# Nanobody mutations at the interface with an XRE family regulator

The target is an XRE family transcriptional regulator from Burkholderiaceae, or possibly one domain of it.

Target sequence: MERHNRCFGRVLRRLRRDMHLSQKDLAVHAGVDRTYISLLELGRRSPTLESIVALAAALKIPLSRLFAELEVEIARDVD

Starting nanobody, numbered sequentially along its chain: QVQLVESGGGVVQTGDSLMLSCTVSGHTYFVFLLGWFRQTPRKQREFVAAIKWSDGSTIYGNSVKGRFTVSRDNAKNMVYLRMNSLKPEDTAVYFCAVRAGLFNNLTNEESYLYWGQGTQVTVSS

Co-folded model of the target and the binder:
């Protein structure tokens, strides 16, 4: 399960950077703690469903796109 | 992905009541809270009231508590702000806005993702 958290973290960081958002900006927009964003991006925390929904909204993308990105990232992670 | 349109603003007299509407359209599945804010030329935006999307529970700013009521019509995707006992200091442009997540201060405008264009309320002496 740590593998999936690492993959989610990489996807989240990539999508955030594509939007030119700091971790603080994303946290404010998603209504979550900035430290939580940092832990998610490092793969040190498993995201809750509520936070995934809030993060996708803050990133201005549909949930389906977020999960498509995650599927691709997991498929590339040959650990 | 979400559009918000306020309506119902106008010019009224001190002591009057007025009801504002906010129509919410688009992809609303992420919405935890709809808030009403107001802006005067000399002040930063002030939190007025909010309603939680899921259960209809409400939050009010101190300056409007007891005078204003926020409610939601789920079938119409509309939210209302009924303003009673209006005072000249209630004169402002009123905005509705929506946010995800409940972690941060619910009155912080920076956490609101989508905003309407606003409707003017003017309360005469």
């Amino acid at each position: 399960m740590e593998r999936h958290n690492r993959c989610f973290g990489r996807v989240l960081r990539r999508l955030r950077r594509d939007m030119h958002l700091s971790q603080k900006d994303l946290a404010v927009h998603a209504g979550v703690d900035r430290t939580y964003i940092s832990l998610l991006e490092l793969g040190r925390r498993s995201p809750t469903l509520e936070s995934i929904v809030a993060l996708a909204a803050a990133l201005k993308i549909p949930l389906s796109r977020l999960f498509a990105e995650l599927e691709v990232e997991i498929a590339r992670d040959v650990d | 992905q979400v559009q918000l349109v306020e309506s119902g603003g106008g010019v009224v007299q001190t002591g009057d009541s007025l009801m504002l509407s906010c129509t919410v359209s688009g992809h609303t599945y992420f919405v935890f809270l709809l808030g009403w804010f107001r802006q005067t030329p000399r002040k930063q935006r002030e939190f007025v009231a909010a309603i939680k999307w899921s259960d209809g529970s409400t939050i009010y700013g101190n300056s409007v508590k007891g005078r204003f009521t926020v409610s939601r019509d789920n079938a119409k995707n509309m939210v209302y702000l009924r303003m009673n006992s209006l005072k000249p200091e209630d004169t402002a442009v009123y905005f509705c806005a929506v946010r995800a997540g409940l972690f941060n201060n619910l009155t912080n405008e920076e956490s609101y993702l989508y905003w309407g264009q606003g409707t003017q309320v003017t309360v005469s002496s």

Every structure and effect described here comes from computational prediction, not from measurement.

## CDR1 and CDR3 across the target surface

The first mutant carries methionine in place of Phe30, phenylalanine in place of Arg99, tyrosine in place of Glu110 and glycine in place of Leu113. These substitutions reduce predicted affinity relative to the starting nanobody, our reference. No reliable pose emerges. Leu113 originally rests against target His29, Ala57 and Ala58, and Phe30 against Ala57, so lost packing is a plausible cause.

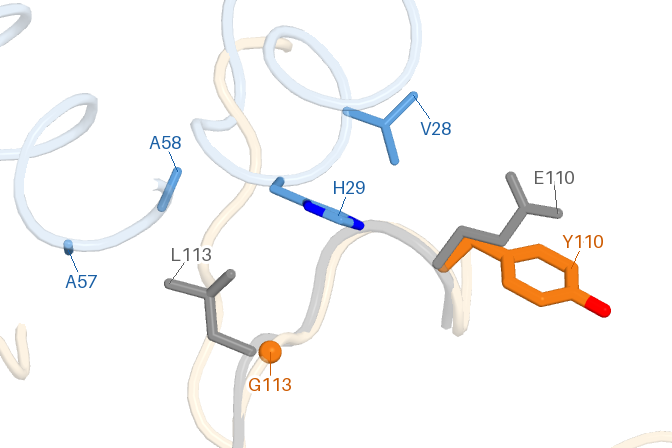
Gly113 and Tyr110 overlaid on the reference pose near target Val28, His29, Ala57 and Ala58, with old side chains gray, new ones orange and target residues blue. Here and below, any dashes link polar atoms that lie close in one sampled model; a bond that most other predictions lack is treated as absent in the text.

With lysine in place of Phe32, glutamine in place of Arg99 and tyrosines in place of Phe103 and Asn104, predicted binding drops. In the reference, Phe32 lies against target Glu50, while Phe103 covers target Val32 and Asp33. The mutant cannot be placed confidently, leaving the cause unresolved.

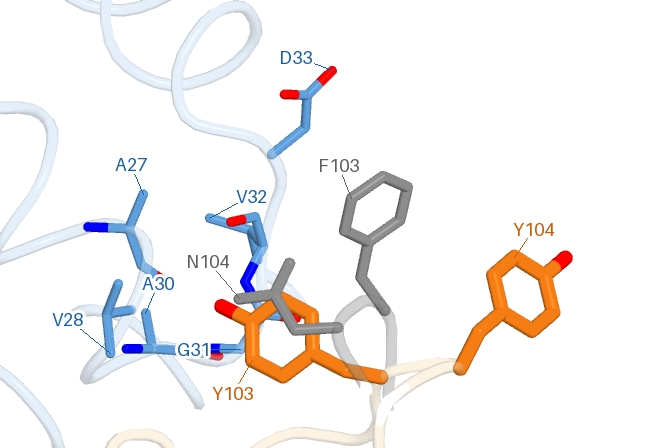
Tyr103 and Tyr104 overlaid on the reference pose near target Gly31, Val32 and Asp33.

Threonine in place of Gly101 and glutamine in place of Leu113 compromise predicted affinity, again without a dependable pose. Gly101 only grazes target Ala30, Gly31 and Ala54. Threonine may crowd that spot, and polar glutamine may suit the alanines beneath Leu113 poorly.

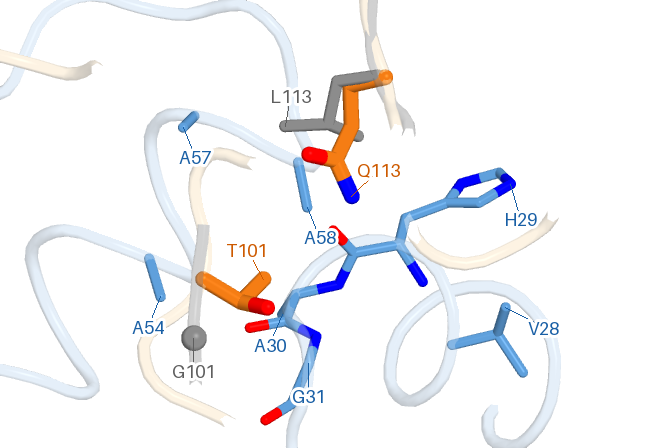
Gln113 and Thr101 overlaid on the reference pose near target His29, Ala30, Ala57 and Ala58.

Leucine in place of Phe32 makes the nanobody stickier toward the target in the model, and this mutant becomes the reference. Leucine hardly reaches target Glu50, but in CDR3, Gly101 and Leu102 gain backbone-to-backbone hydrogen bonds with target Ala30 and Gly31, respectively. Removing the bulky ring may let that loop settle.

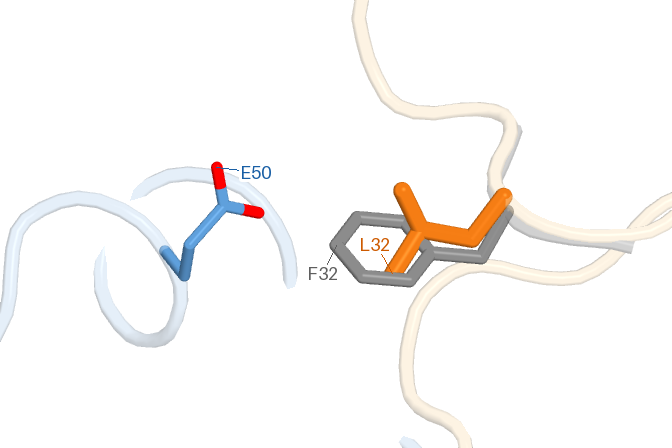
Leucine in place of Phe32, beside target Glu50.

Lysine in place of Leu32, with isoleucine in place of Leu113, is predicted to stabilize binding, and both carry forward. The positive lysine forms a salt bridge with the negative target Glu50. Ile113 gives up target Ala58 but retains the packing on His29 and Ala57 and a backbone hydrogen bond to Lys60. The charge pair is the likelier explanation, though neither mutation is isolated.

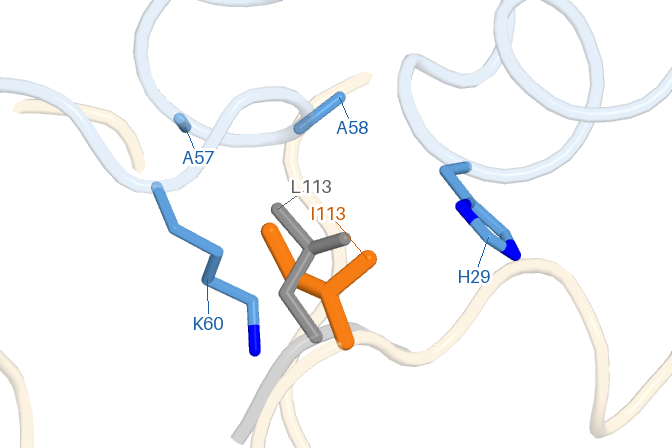
Isoleucine in place of Leu113, near target His29, Ala57, Ala58 and Lys60.

Tryptophan in place of Tyr29, histidine in place of Lys32, threonine in place of Phe103 and aspartate in place of Tyr114 sharply reduce predicted affinity. The pose is uncertain. Mostly uncharged histidine is a poor substitute in the salt bridge, and the other mutations disturb aromatic contacts: Tyr29 with target Val53 and Leu63, Phe103 with Val32 and Asp33, and Tyr114 with Lys60.

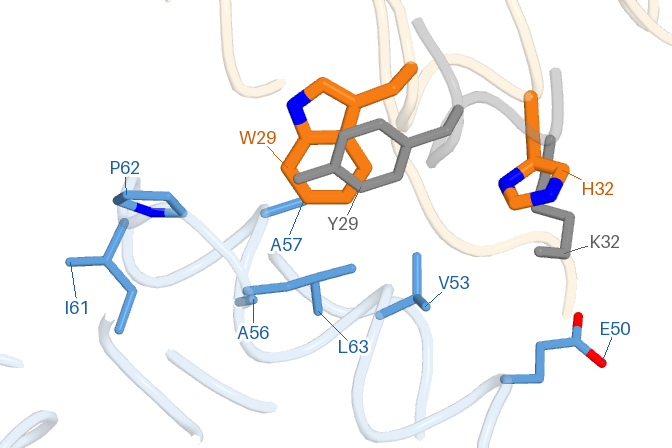
Trp29 and His32 near target Glu50, Val53 and Leu63.

## CDR2 and the contacts along CDR3

Given threonine in place of Trp53, predicted binding stays about level, and the reference is unchanged. Neither residue at this CDR2 position touches the target consistently, which probably explains the tolerance.

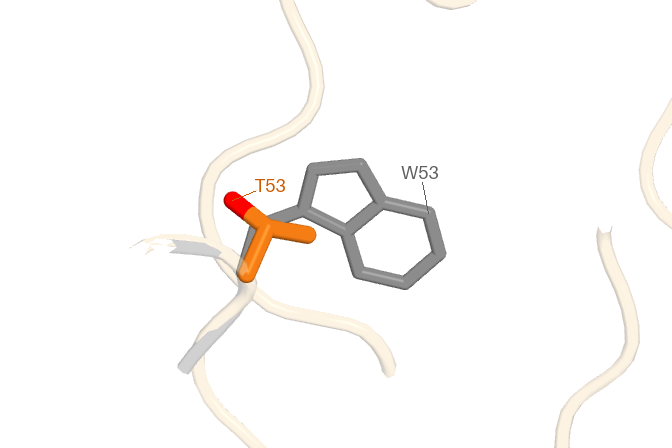
Threonine in place of Trp53, with no target residue close enough to draw.

Serine in place of Ala100 compromises predicted affinity. It keeps the packing on target Ala54 and adds a hydrogen bond to that residue's backbone, so the contacts alone do not explain the decline. Stripping water from a hydroxyl may cost more than the bond repays.

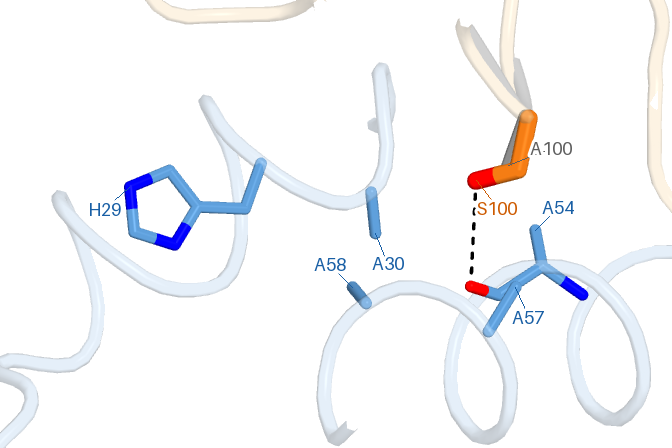
Serine in place of Ala100, near target Ala30, Ala54 and Ala57.

Lysine in place of Ala100, tyrosines in place of Gly101 and Asn104, and valine in place of Tyr114 leave the modelled nanobody much less sticky. No trustworthy pose results. Ala100 and Gly101 sit close to target Ala54 and Ala30, where large side chains may not fit. Valine also removes the ring that meets target Lys60.

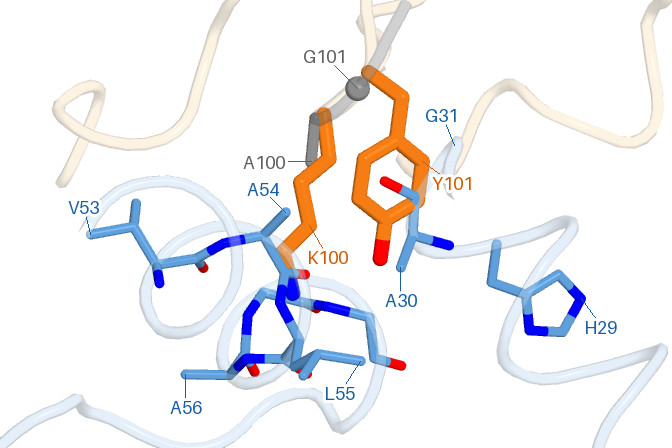
Tyr101 and Lys100 overlaid on the reference pose near target Ala30, Gly31 and Ala54.

Valine in place of Gly101, asparagine in place of Phe103, tryptophan in place of Asn104 and isoleucine in place of Ser111 are predicted to destabilize binding. Val101 packs on target Ala30 and Gly31 but loses glycine's backbone bond. Asn103 bonds to target Gly31 yet abandons Val32 and Asp33. Trp104 gains a hydrogen bond to target Val28, while Ile111 trades one for packing. Ala100 also leaves target Ala54 and Leu102 loses its backbone bond, suggesting that the new contacts cannot offset a displaced loop.

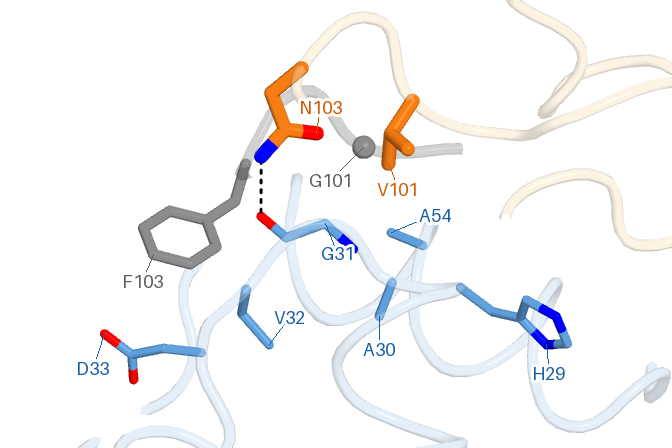
Val101 and Asn103 near target Ala30, Gly31, Val32 and Asp33.

## The helix face and the neighboring loop

Substituting glycine in place of Phe30 greatly reduces predicted affinity. The ring rests on target Ala57, whereas glycine only brushes Val53 and Ala57. Leu102 and Ser111 also lose their hydrogen bonds to target Gly31 and Val28, so this CDR1 anchor appears to help position CDR3.

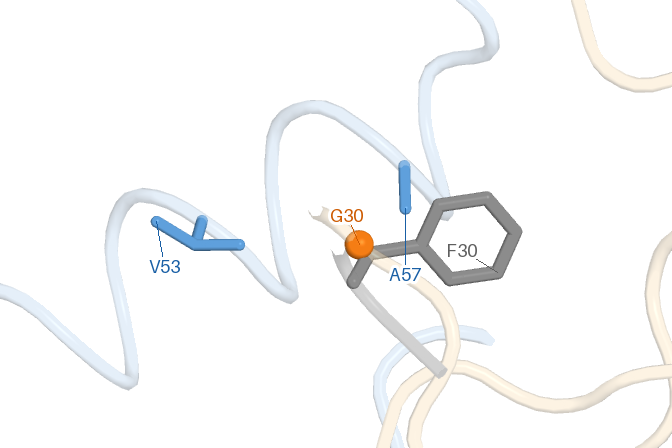
Glycine in place of Phe30, near target Val53 and Ala57.

With isoleucine in place of Val31, leucines in place of Lys32 and Ile113, and alanine in place of Ser111, predicted binding falls. Nanobody position 31 makes no steady contact either way. Leu113 regains target Ala58, but the Glu50 salt bridge and the serine's bond to target Val28 disappear. The result fits a useful role for Lys32 without proving it.

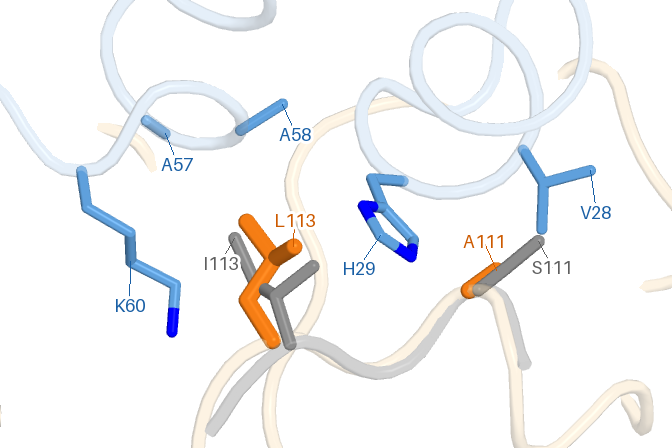
Leu113 and Ala111 near target Val28, His29, Ala57 and Ala58.

Glutamine in place of Lys32 and aspartate in place of Ser111 severely compromise predicted affinity, and the pose is unreliable. Neutral glutamine cannot form the salt bridge to target Glu50. Aspartate, normally unable to donate a hydrogen bond, may also sit badly by the target Val28 backbone that serine engages.

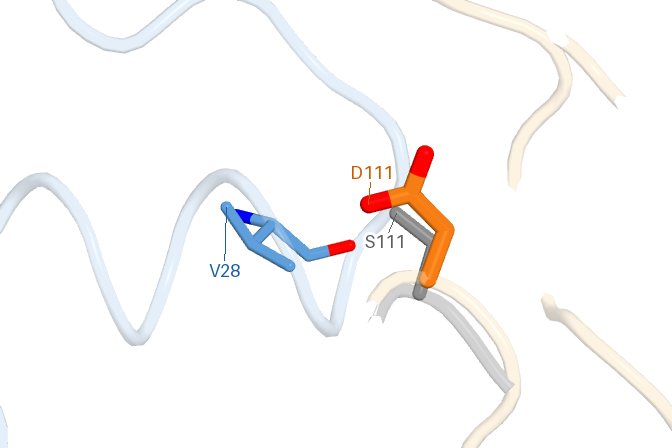
Aspartate in place of Ser111, near target Val28.

Glutamate in place of Phe103 renders the modelled nanobody less sticky. It keeps the backbone bond to target Gly31 and still touches Val32, but contact with Asp33 goes, as does the backbone bond from Leu102. Repulsion by the target's aspartate and loss of the aromatic surface are plausible reasons.

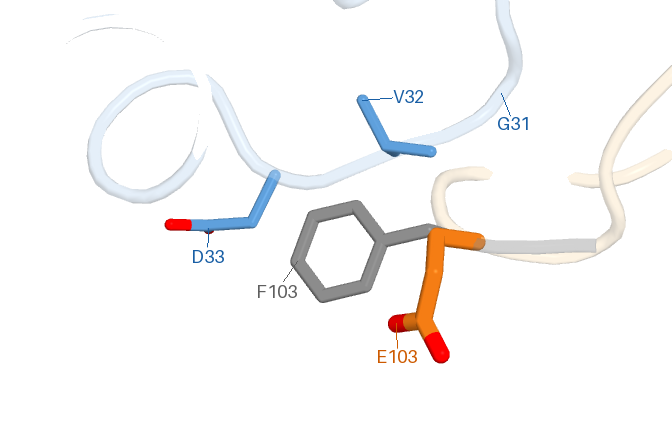
Glutamate in place of Phe103, near target Gly31, Val32 and Asp33.

Asparagine in place of Gly56, glycine in place of Asn104, tyrosine in place of Asn108 and alanine in place of Ser111 are predicted to stabilize binding, and all enter the reference. Nanobody positions 56 and 104 have no steady contact before or after. Ala111 gives up serine's bond to target Val28, while Tyr108 newly packs against that valine. This hydrophobic contact may drive the gain, but it is not tested alone.

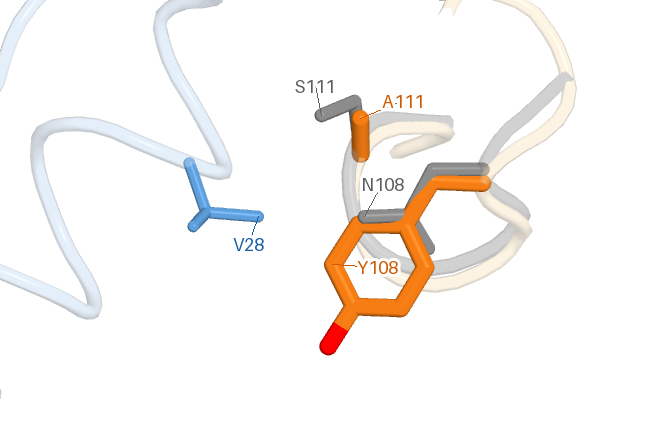
Ala111 and Tyr108 near target Val28.

The substitution of asparagine in place of Gly101 markedly reduces predicted affinity. Asparagine bonds to the backbone of target His29 and packs on Ala30 and Gly31, but glycine's backbone bond to Ala30 is lost. Ala100 leaves target Ala54, and Phe103 loses both its Gly31 bond and its Val32 contact. A side chain here seems to push the loop out of position.

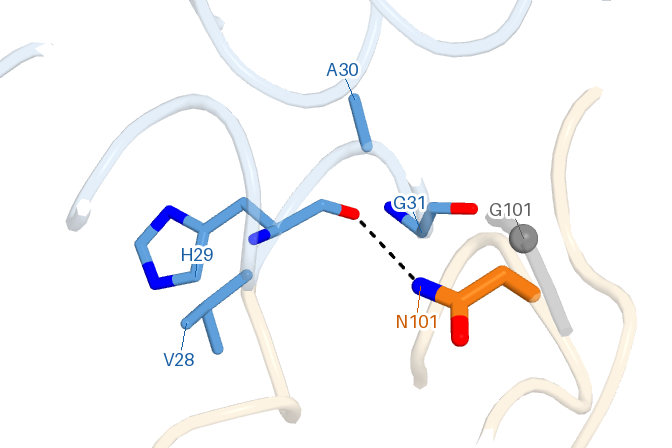
Asparagine in place of Gly101, near target His29, Ala30 and Gly31.

## The whole interface

The best design differs from the start by Lys32, Asn56, Gly104, Tyr108, Ala111 and Ile113. Its predicted binding is far better, and its modelled interface is moderately confident.

Final sequence: QVQLVESGGGVVQTGDSLMLSCTVSGHTYFVKLLGWFRQTPRKQREFVAAIKWSDNSTIYGNSVKGRFTVSRDNAKNMVYLRMNSLKPEDTAVYFCAVRAGLFGNLTYEEAYIYWGQGTQVTVSS

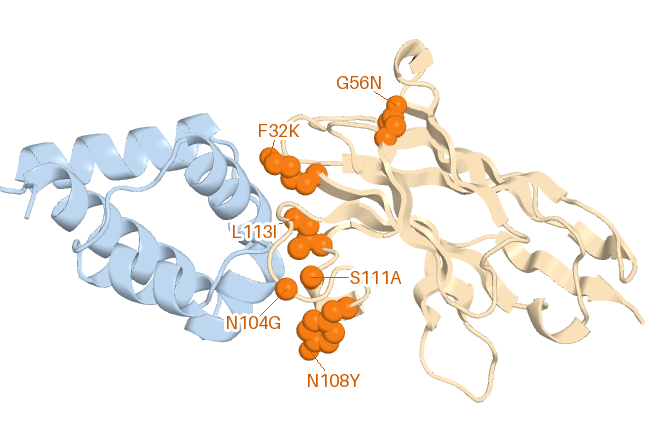
The final complex, with the target pale blue, the nanobody pale orange and side chains that differ from the start as orange spheres.

The predictions favor a nanobody that covers the target's helical surface with hydrophobic side chains: Tyr29 on target Val53 and Leu63, Phe30 on Ala57, and Ile113 on His29 and Ala57. Around these, they favor positive Lys32 opposite target Glu50, with Tyr108 on Val28 and Tyr114 on Lys60, although these residues are only varied alongside others.

In CDR3, they favor small, nonpolar Ala100 against target Ala54, glycine at 101 and an aromatic ring at 103 over target Val32 and Asp33. This arrangement lets the backbone of nanobody residues 101 to 103 bond with target Ala30 and Gly31.

They disfavor stripping the ring from Phe30, adding a side chain at 101 or a hydroxyl at 100, and placing a negative charge at 103. A new contact is unlikely to help if it disrupts that backbone pairing.